Side-chain replacements in an antibody Fv against a SUI1 homolog

The target was an archaeal homolog of protein translation factor SUI1, with this sequence: MFDVKLPGEFLEIEKELEKAEEKIKVRIEKRKWGRVVTIIEGIQSDPKKVASYLKSRLGCGGSVKEGYILLQGDHRKRIKKLLADCGYREEQIEVF

The starting Fv, numbered sequentially along each chain, was: VH: EVQLVESGGGLVKPGGSLKLSCTASGFTFSSYGMSWVRQTPEKRLEWVAFILHDSSEIYYPDTVKGRFTISRDNAENTLYLQMSSLKSEDTAIYYCARFNTDSLDYWGLGTTLTVSS VL: DIQMTQSPSSLSASLGGRVTITCKASQDIENFLAWYQHKPGKGPRLLIHYADKLQPGIPSRFSGSGSGRDYSFSISNLEPEDVATYYCLQTEDLMSFGAGTKLELK

The predicted pose of the binder on its target:
């Protein structure tokens, strides 16, 4: 028999289920001065926490924008592993 | 030790032309973007031009676009600024500066251009 | 063009004191903001880059902070050598300097 959960616990479960269905897209963009940035779209569950972890592990600058995370540099080679550290599965992540 | 040495400044009449040079040493010149920046008599700093390490990106503010040309010779470790149609407003100390990722990290001592009748 | 509004235009402060200078950008510059010290007869000296990163060789009494459009620069434990004019620079889109802040000691 399944126990009735408190309303706060239902919100936590719902958030975990939503995170598991997020589709993450990673691409690069060219900027002025020969700079390149990595754009990570599709992270809706605590993007500031994810960005902070990525910046620390990659040793790069970056910011959280509405709808995406921006990282200074081209990080396509390491990004899948680092997002996995954040609790995302490899099949959720498409790198272009 | 990074060094940037500007030269070629002087006194020029309005409408005239002058070419500035900047000789670089102490780093791999061909790996860095470069910029010209000037200080006006009012002590304002104004960005004048930028060139990427391989010359593939060049930018100017509207105030000098069409009158100034930045160029570089990576074999001679030298940055240039060709200025034409000079105005009194172009009177300034002109600095050569190295661009590194997000900022101008090393500057020369400047060379003075005076545009006066 | 991105305009940088730097405040104040001048400061007078005592030795050992602390001062703060601000720059406000006309749009988000994504932390592409640098702080420079400029003394007569010398080229500008980079102090802080990418909003809050101390340039190697610069004393830690210099600091920067901010994000988006709003940035601050502080000097603690003021010394006589800190008499100079200070400028911010944005490098997000083209380059624009603030108007400068002249620092004097009382």

All structures and binding effects described here were predicted by computation, and none was measured.

1. The first step made two replacements, heavy Y59->W and light Y50->L. Heavy Y59 had rested against target K32 and W33, while light Y50 had covered target G61 and hydrogen-bonded to the G62 backbone. The variant was predicted to engage the target less tightly than the starting design, which remained the reference. No reliable pose emerged. Leucine could not have made the tyrosine's hydrogen bond, but either replacement might have been responsible.

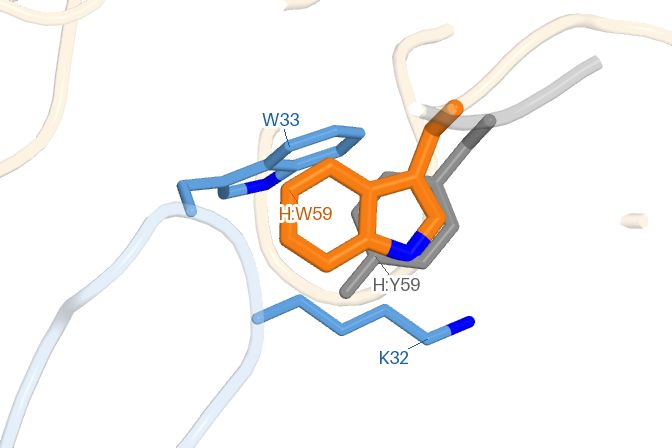
Heavy Y59->W near target K32 and W33, with the old side chain in gray, the new one in orange and target residues in blue. In every panel, a dashed line is a polar contact in that particular model; the text counts only contacts that most of the models share.

2. Light E30->Y was paired with light L94->V. The glutamate had formed a salt bridge with target K65, and the leucine had only grazed target K32 and W33. The modelled complex was likely looser than the reference complex. Its pose was too uncertain for contacts to be read, though removing the charge opposite K65 was a plausible cost.

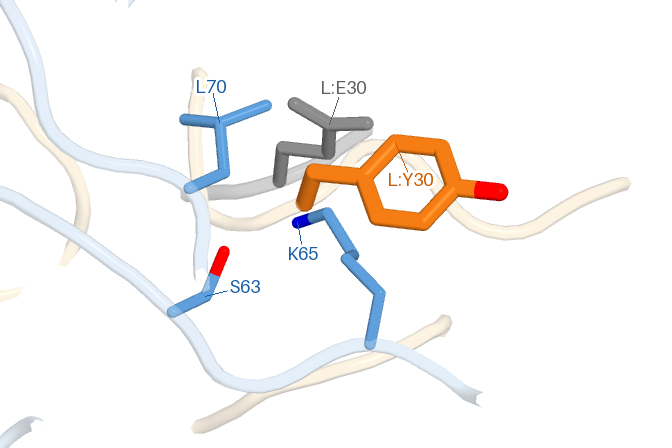
Light E30->Y with target S63, K65 and L70.

3. Next came light F32->L and light L94->D. The phenylalanine had lain against target R35 and Q72, and the leucine at the edge of target K32 and W33. In silico, affinity improved, and this variant became the reference. Light D94 formed a salt bridge with target K32, whereas light L32 only brushed R35. Heavy W47 gained contact with target W33 as heavy L52 lost it. Placing an acid beside a lysine probably helped, although the two replacements were not separated.

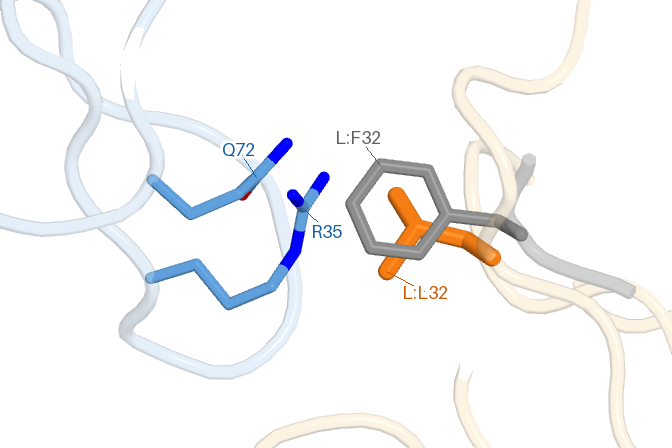
Light F32->L with target R35 and Q72.

4. Light T91->L and light D93->L were tried together. The backbone of T91 had hydrogen-bonded to target W33, and D93 had paired with target K32. Predicted affinity stayed about level, so the reference was kept. Light L91 preserved the backbone bond and light L93 made one to K32, but both light D93's and light D94's salt bridges disappeared. New contacts, including heavy F99 against target R35, may have compensated.

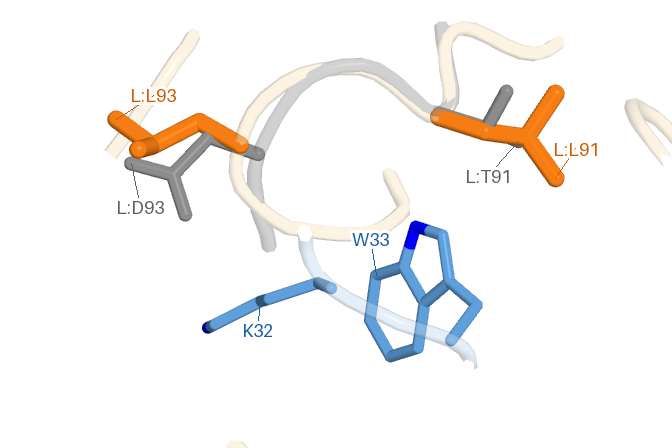
Light T91->L and D93->L with target K32 and W33.

5. This step combined heavy E57->L with light M95->L. In the reference, the glutamate had a salt bridge to target K30 and the methionine touched target W33. The variant was computed to bind less tightly than the reference. Light L95 still met W33, but heavy L57 merely skimmed target G34. The missing charge pair, or a branched side chain fitting W33 less well, could have explained the loss.

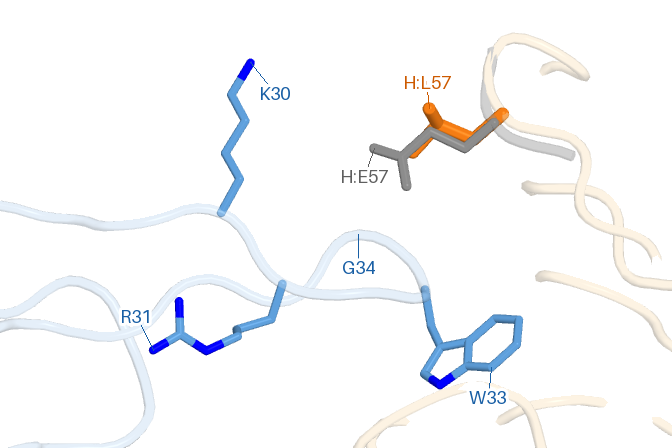
Heavy E57->L with target K30, R31, W33 and G34.

6. Heavy Y59->W was now made alone, at the tyrosine lying against target K32 and W33. The predicted complex was likely tighter than the reference complex, and the replacement was carried forward. Tryptophan kept both contacts, and heavy L52 regained its contact with W33. The larger ring probably covered this patch more fully. The result also cast suspicion on light Y50->L in step 1, although the background had since changed.

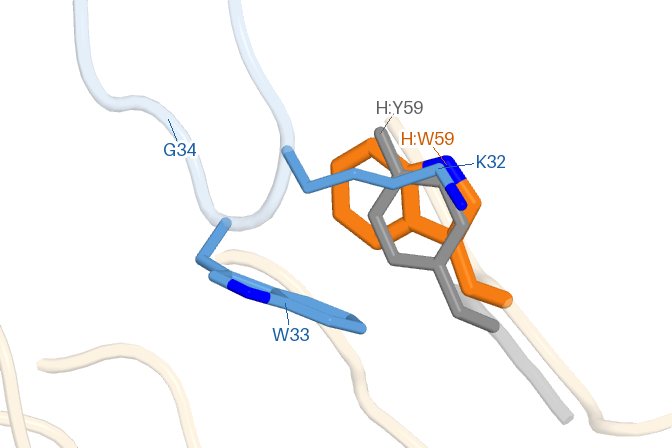
Heavy Y59->W with target K32, W33 and G34.

7. Light M95->A shortened a side chain that had touched target W33. In silico, affinity declined relative to the reference. Alanine still contacted W33, but the backbone hydrogen bonds of light CDR3 rearranged, heavy L52 left W33, and heavy E57 lost target K30. A methyl group presumably filled too little of the space beside the tryptophan.

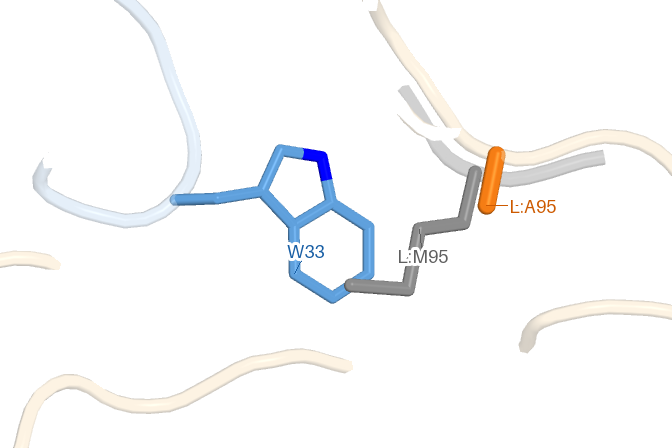
Light M95->A with target W33.

8. Heavy F50->L replaced another neighbor of target W33. Predicted affinity fell sharply relative to the reference. Leucine still touched W33 and no other contact changed, so the contacts alone did not explain so large a loss. The flat phenyl ring may have fitted the tryptophan in a way that a branched aliphatic group could not.

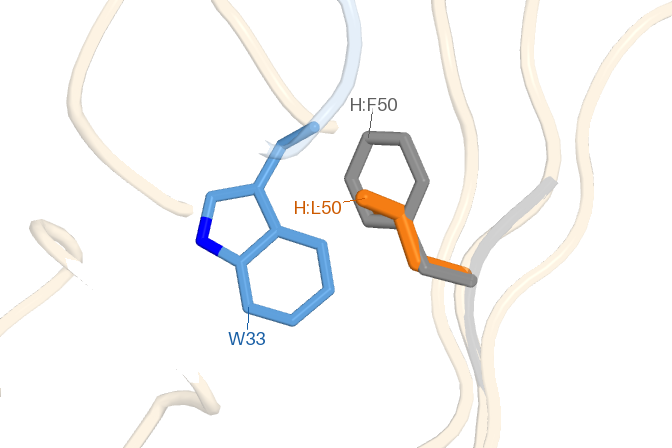
Heavy F50->L with target W33, the old binder superimposed on the new pose.

9. Heavy F50->V was combined with light D94->N. The phenylalanine had contacted target W33, and the aspartate had paired with target K32. The variant was predicted to engage the target far less tightly than the reference. Valine still reached W33, and asparagine traded the salt bridge for a hydrogen bond while adding contacts to W33. Light L32 and T91 lost contacts. Given step 8, losing the ring might have sufficed, but the asparagine's share was unknown.

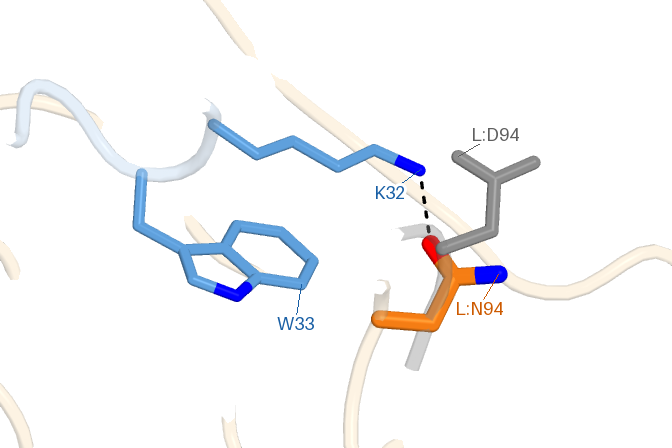
Light D94->N with target K32 and W33.

10. Light L32->F restored the original residue, alongside light E92->P. The leucine had rested on target R35, and the backbone of E92 had hydrogen-bonded to that arginine. The modelled complex was likely looser than the reference complex. Phenylalanine reached both R35 and Q72, but proline made only glancing contacts, and light E30 exchanged target S63 and K65 for R31. Proline lacks an amide hydrogen and restricts the backbone, so it may have disturbed the loop, though its effect was not isolated.

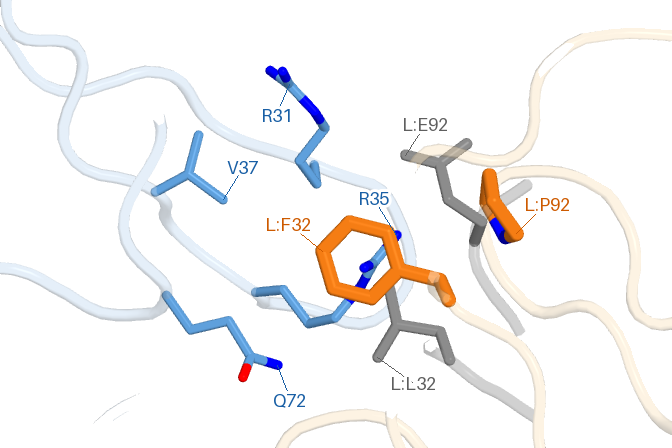
Light L32->F and E92->P with target R31, R35, V37 and Q72.

11. Heavy L52->N and light M95->Q put amides at two positions that had touched target W33. In silico, affinity dropped far below that of the reference. Glutamine stayed against W33, asparagine made no lasting contact, and the salt bridges to target K30 and K32 were lost. Polar groups were probably poor substitutes for the nonpolar surface around the tryptophan.

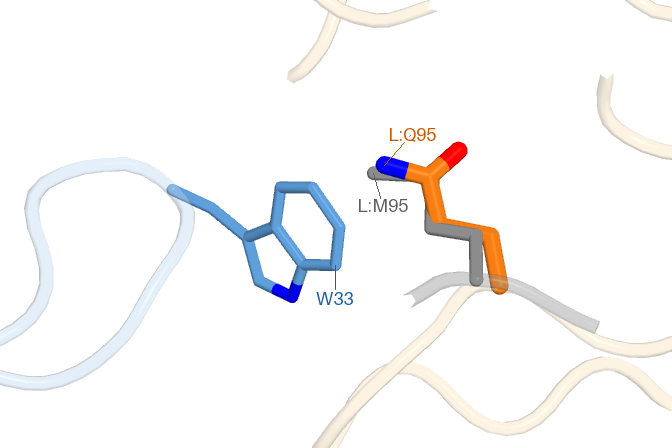
Light M95->Q with target W33.

12. Two rings were exchanged, heavy F50->W and light Y50->F. The first had contacted target W33, and the second target G61 and Q72. Computed affinity fell steeply relative to the reference. Both new rings kept those partners, but heavy L52 lost W33 and heavy E57 lost target K30. The bulkier heavy W50 may have displaced its neighbors, although the missing tyrosine hydroxyl could also have mattered.

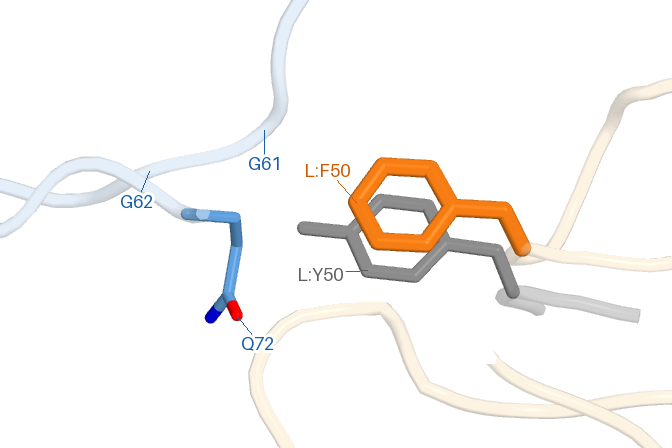
Light Y50->F with target G61, G62 and Q72.

13. Light T91->W enlarged a residue whose backbone had hydrogen-bonded to target W33. The variant was predicted to bind much less tightly than the reference. The new residue touched W33 and made backbone bonds to both W33 and R35, yet light D28 lost target K65, light L32 lost R35, and light Y50 lost G61. Leucine had been tolerated here in step 4, so tryptophan was probably large enough to shift the surrounding loops.

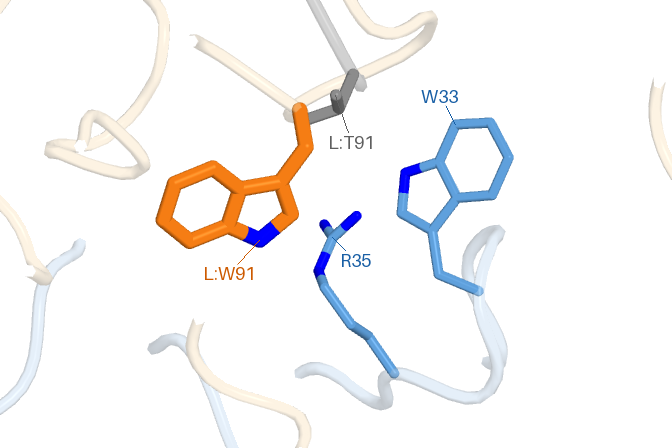
Light T91->W with target W33 and R35.

14. Light N31->D was paired with light E92->L. The asparagine had made no persistent contact, and the glutamate had bonded to target R35 through its backbone. The modelled complex was likely tighter than the reference complex, and both replacements were carried forward. Light D31 formed a salt bridge with K55 in a target helix, touched G61 and hydrogen-bonded to the G62 backbone. Light L92 kept the bond to R35, which needed no acidic side chain. The new charge pair was a plausible source of the gain, but neither replacement was tested alone.

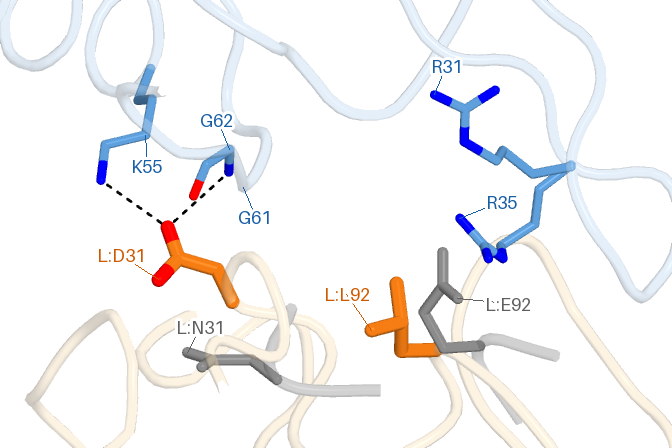
Light E92->L and N31->D with target R31, R35, K55, G61 and G62.

15. Heavy F99->L changed a CDR3 residue lying against target W33 and R35. In silico, affinity was on par with the reference, which was retained. Leucine kept the W33 contact but not the one with R35. Unlike heavy position 50, this position apparently did not require a ring.

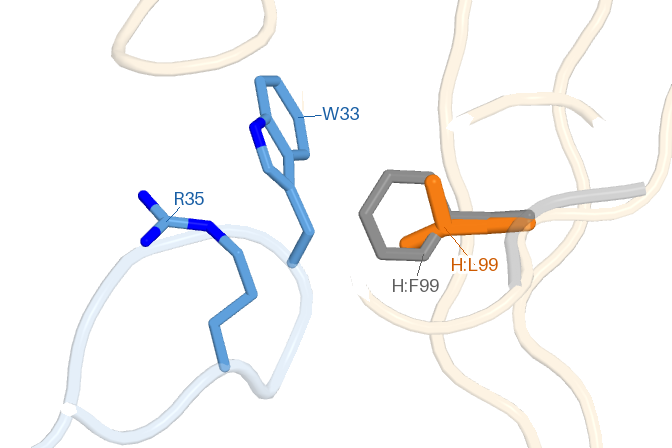
Heavy F99->L with target W33 and R35.

16. Light E30->R came with light D93->Y. The glutamate had paired with target K65, touched S63 and L70, and hydrogen-bonded to Q72, while the aspartate had paired with target K32. Predicted affinity fell far below that of the reference. Arginine put a positive charge near K65, tyrosine held K32 only through a backbone bond, and the salt bridges of light D28 and D31 vanished. Since step 4 had tolerated losing light D93, repulsion was the likelier cause.

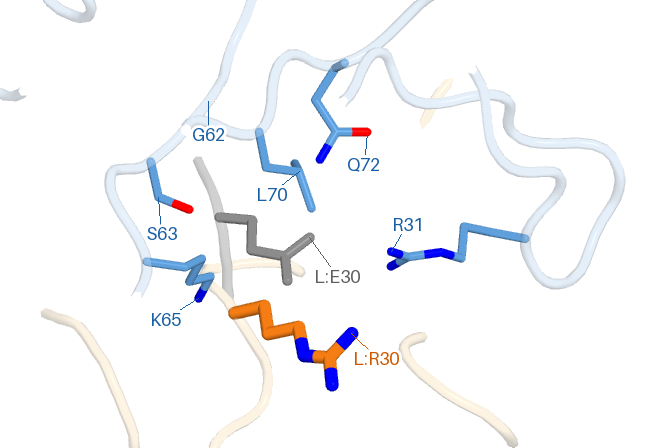
Light E30->R with target R31, S63, K65, L70 and Q72.

17. Light L32->N and light D93->N were made together. The leucine had lain against target R35 and Q72, and the aspartate had formed a salt bridge with target K32. The variant was computed to engage the target far less tightly than the reference. The asparagines hydrogen-bonded to R35 and K32 respectively, but light E30 lost its salt bridge to target K65. The new bonds may not have repaid the lost nonpolar contact and charge pairing.

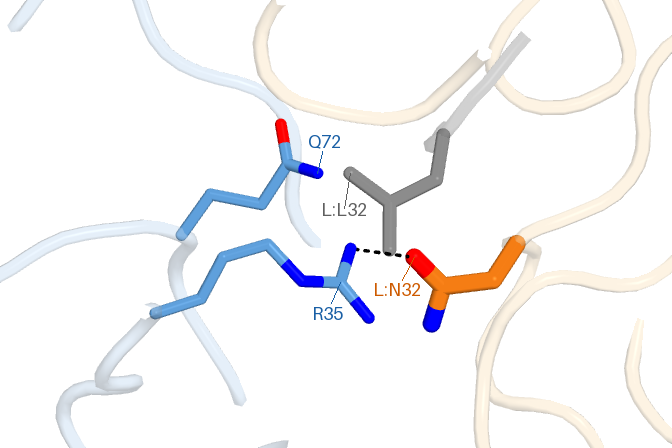
Light L32->N with target R35 and Q72.

18. Heavy L52->T was combined with light K53->T. The leucine had touched target W33, and the lysine target G59. The predicted complex was likely looser than the reference complex. Neither threonine held a consistent contact, probably because both were too short to reach their partners.

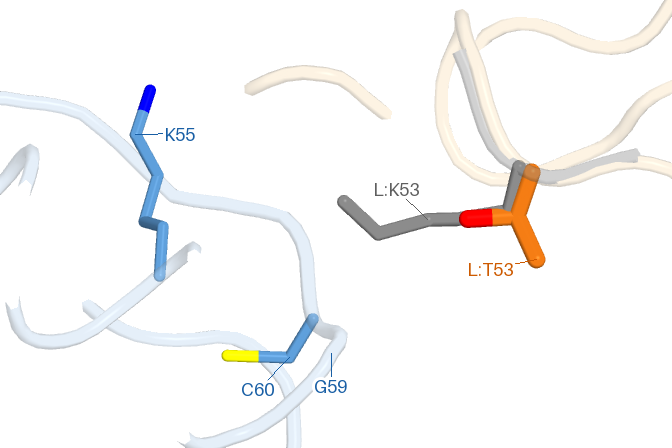
Light K53->T with target K55, G59 and C60.

The best design was the reference set in step 14, carrying heavy Y59->W and light N31->D, F32->L, E92->L and L94->D. It was predicted to bind far better than the starting design, with a confidently modelled interface. Its sequence was: VH: EVQLVESGGGLVKPGGSLKLSCTASGFTFSSYGMSWVRQTPEKRLEWVAFILHDSSEIWYPDTVKGRFTISRDNAENTLYLQMSSLKSEDTAIYYCARFNTDSLDYWGLGTTLTVSS VL: DIQMTQSPSSLSASLGGRVTITCKASQDIEDLLAWYQHKPGKGPRLLIHYADKLQPGIPSRFSGSGSGRDYSFSISNLEPEDVATYYCLQTLDDMSFGAGTKLELK

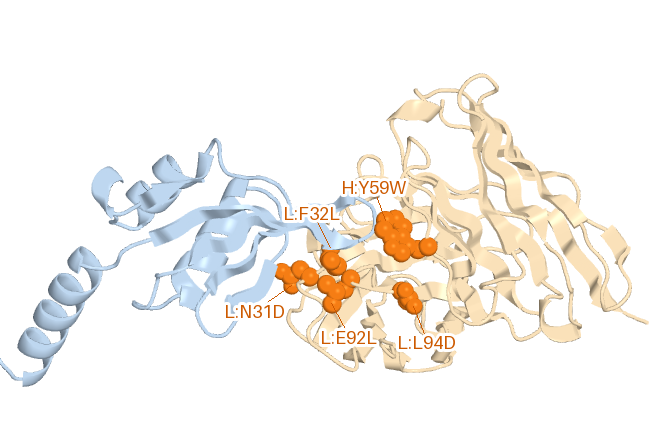
The final complex, with the target in pale blue, the binder in pale orange and side chains that differ from the start as orange spheres.

Above all, the predictions favored a close-fitting nonpolar enclosure for target W33, built from heavy W47, F50, L52, W59 and F99 and light M95. Phenylalanine was preferred at heavy 50, tryptophan at heavy 59 and methionine at light 95, while heavy 99 accepted leucine. Light 91 and 92 held target W33 and R35 through their backbones, supported by leucine at light 32 against R35 and Q72. Tyrosine at light 50 covered the target's C60 and G61 loop.

Around this core, the favored designs set acids against the target's lysines: light D28 and E30 at K65, light D31 at K55, and light D93 and D94 at K32, though the K32 bridges could be lost without a clear net cost. The predictions argued against shrinking heavy F50 or light M95 to leucine or alanine, respectively, and against tryptophan at light 91. With less certainty, because these came in pairs, they also disfavored tryptophan at heavy 50, polar residues at heavy 52 and light 32 or 95, proline at light 92, and a positive charge facing target K65.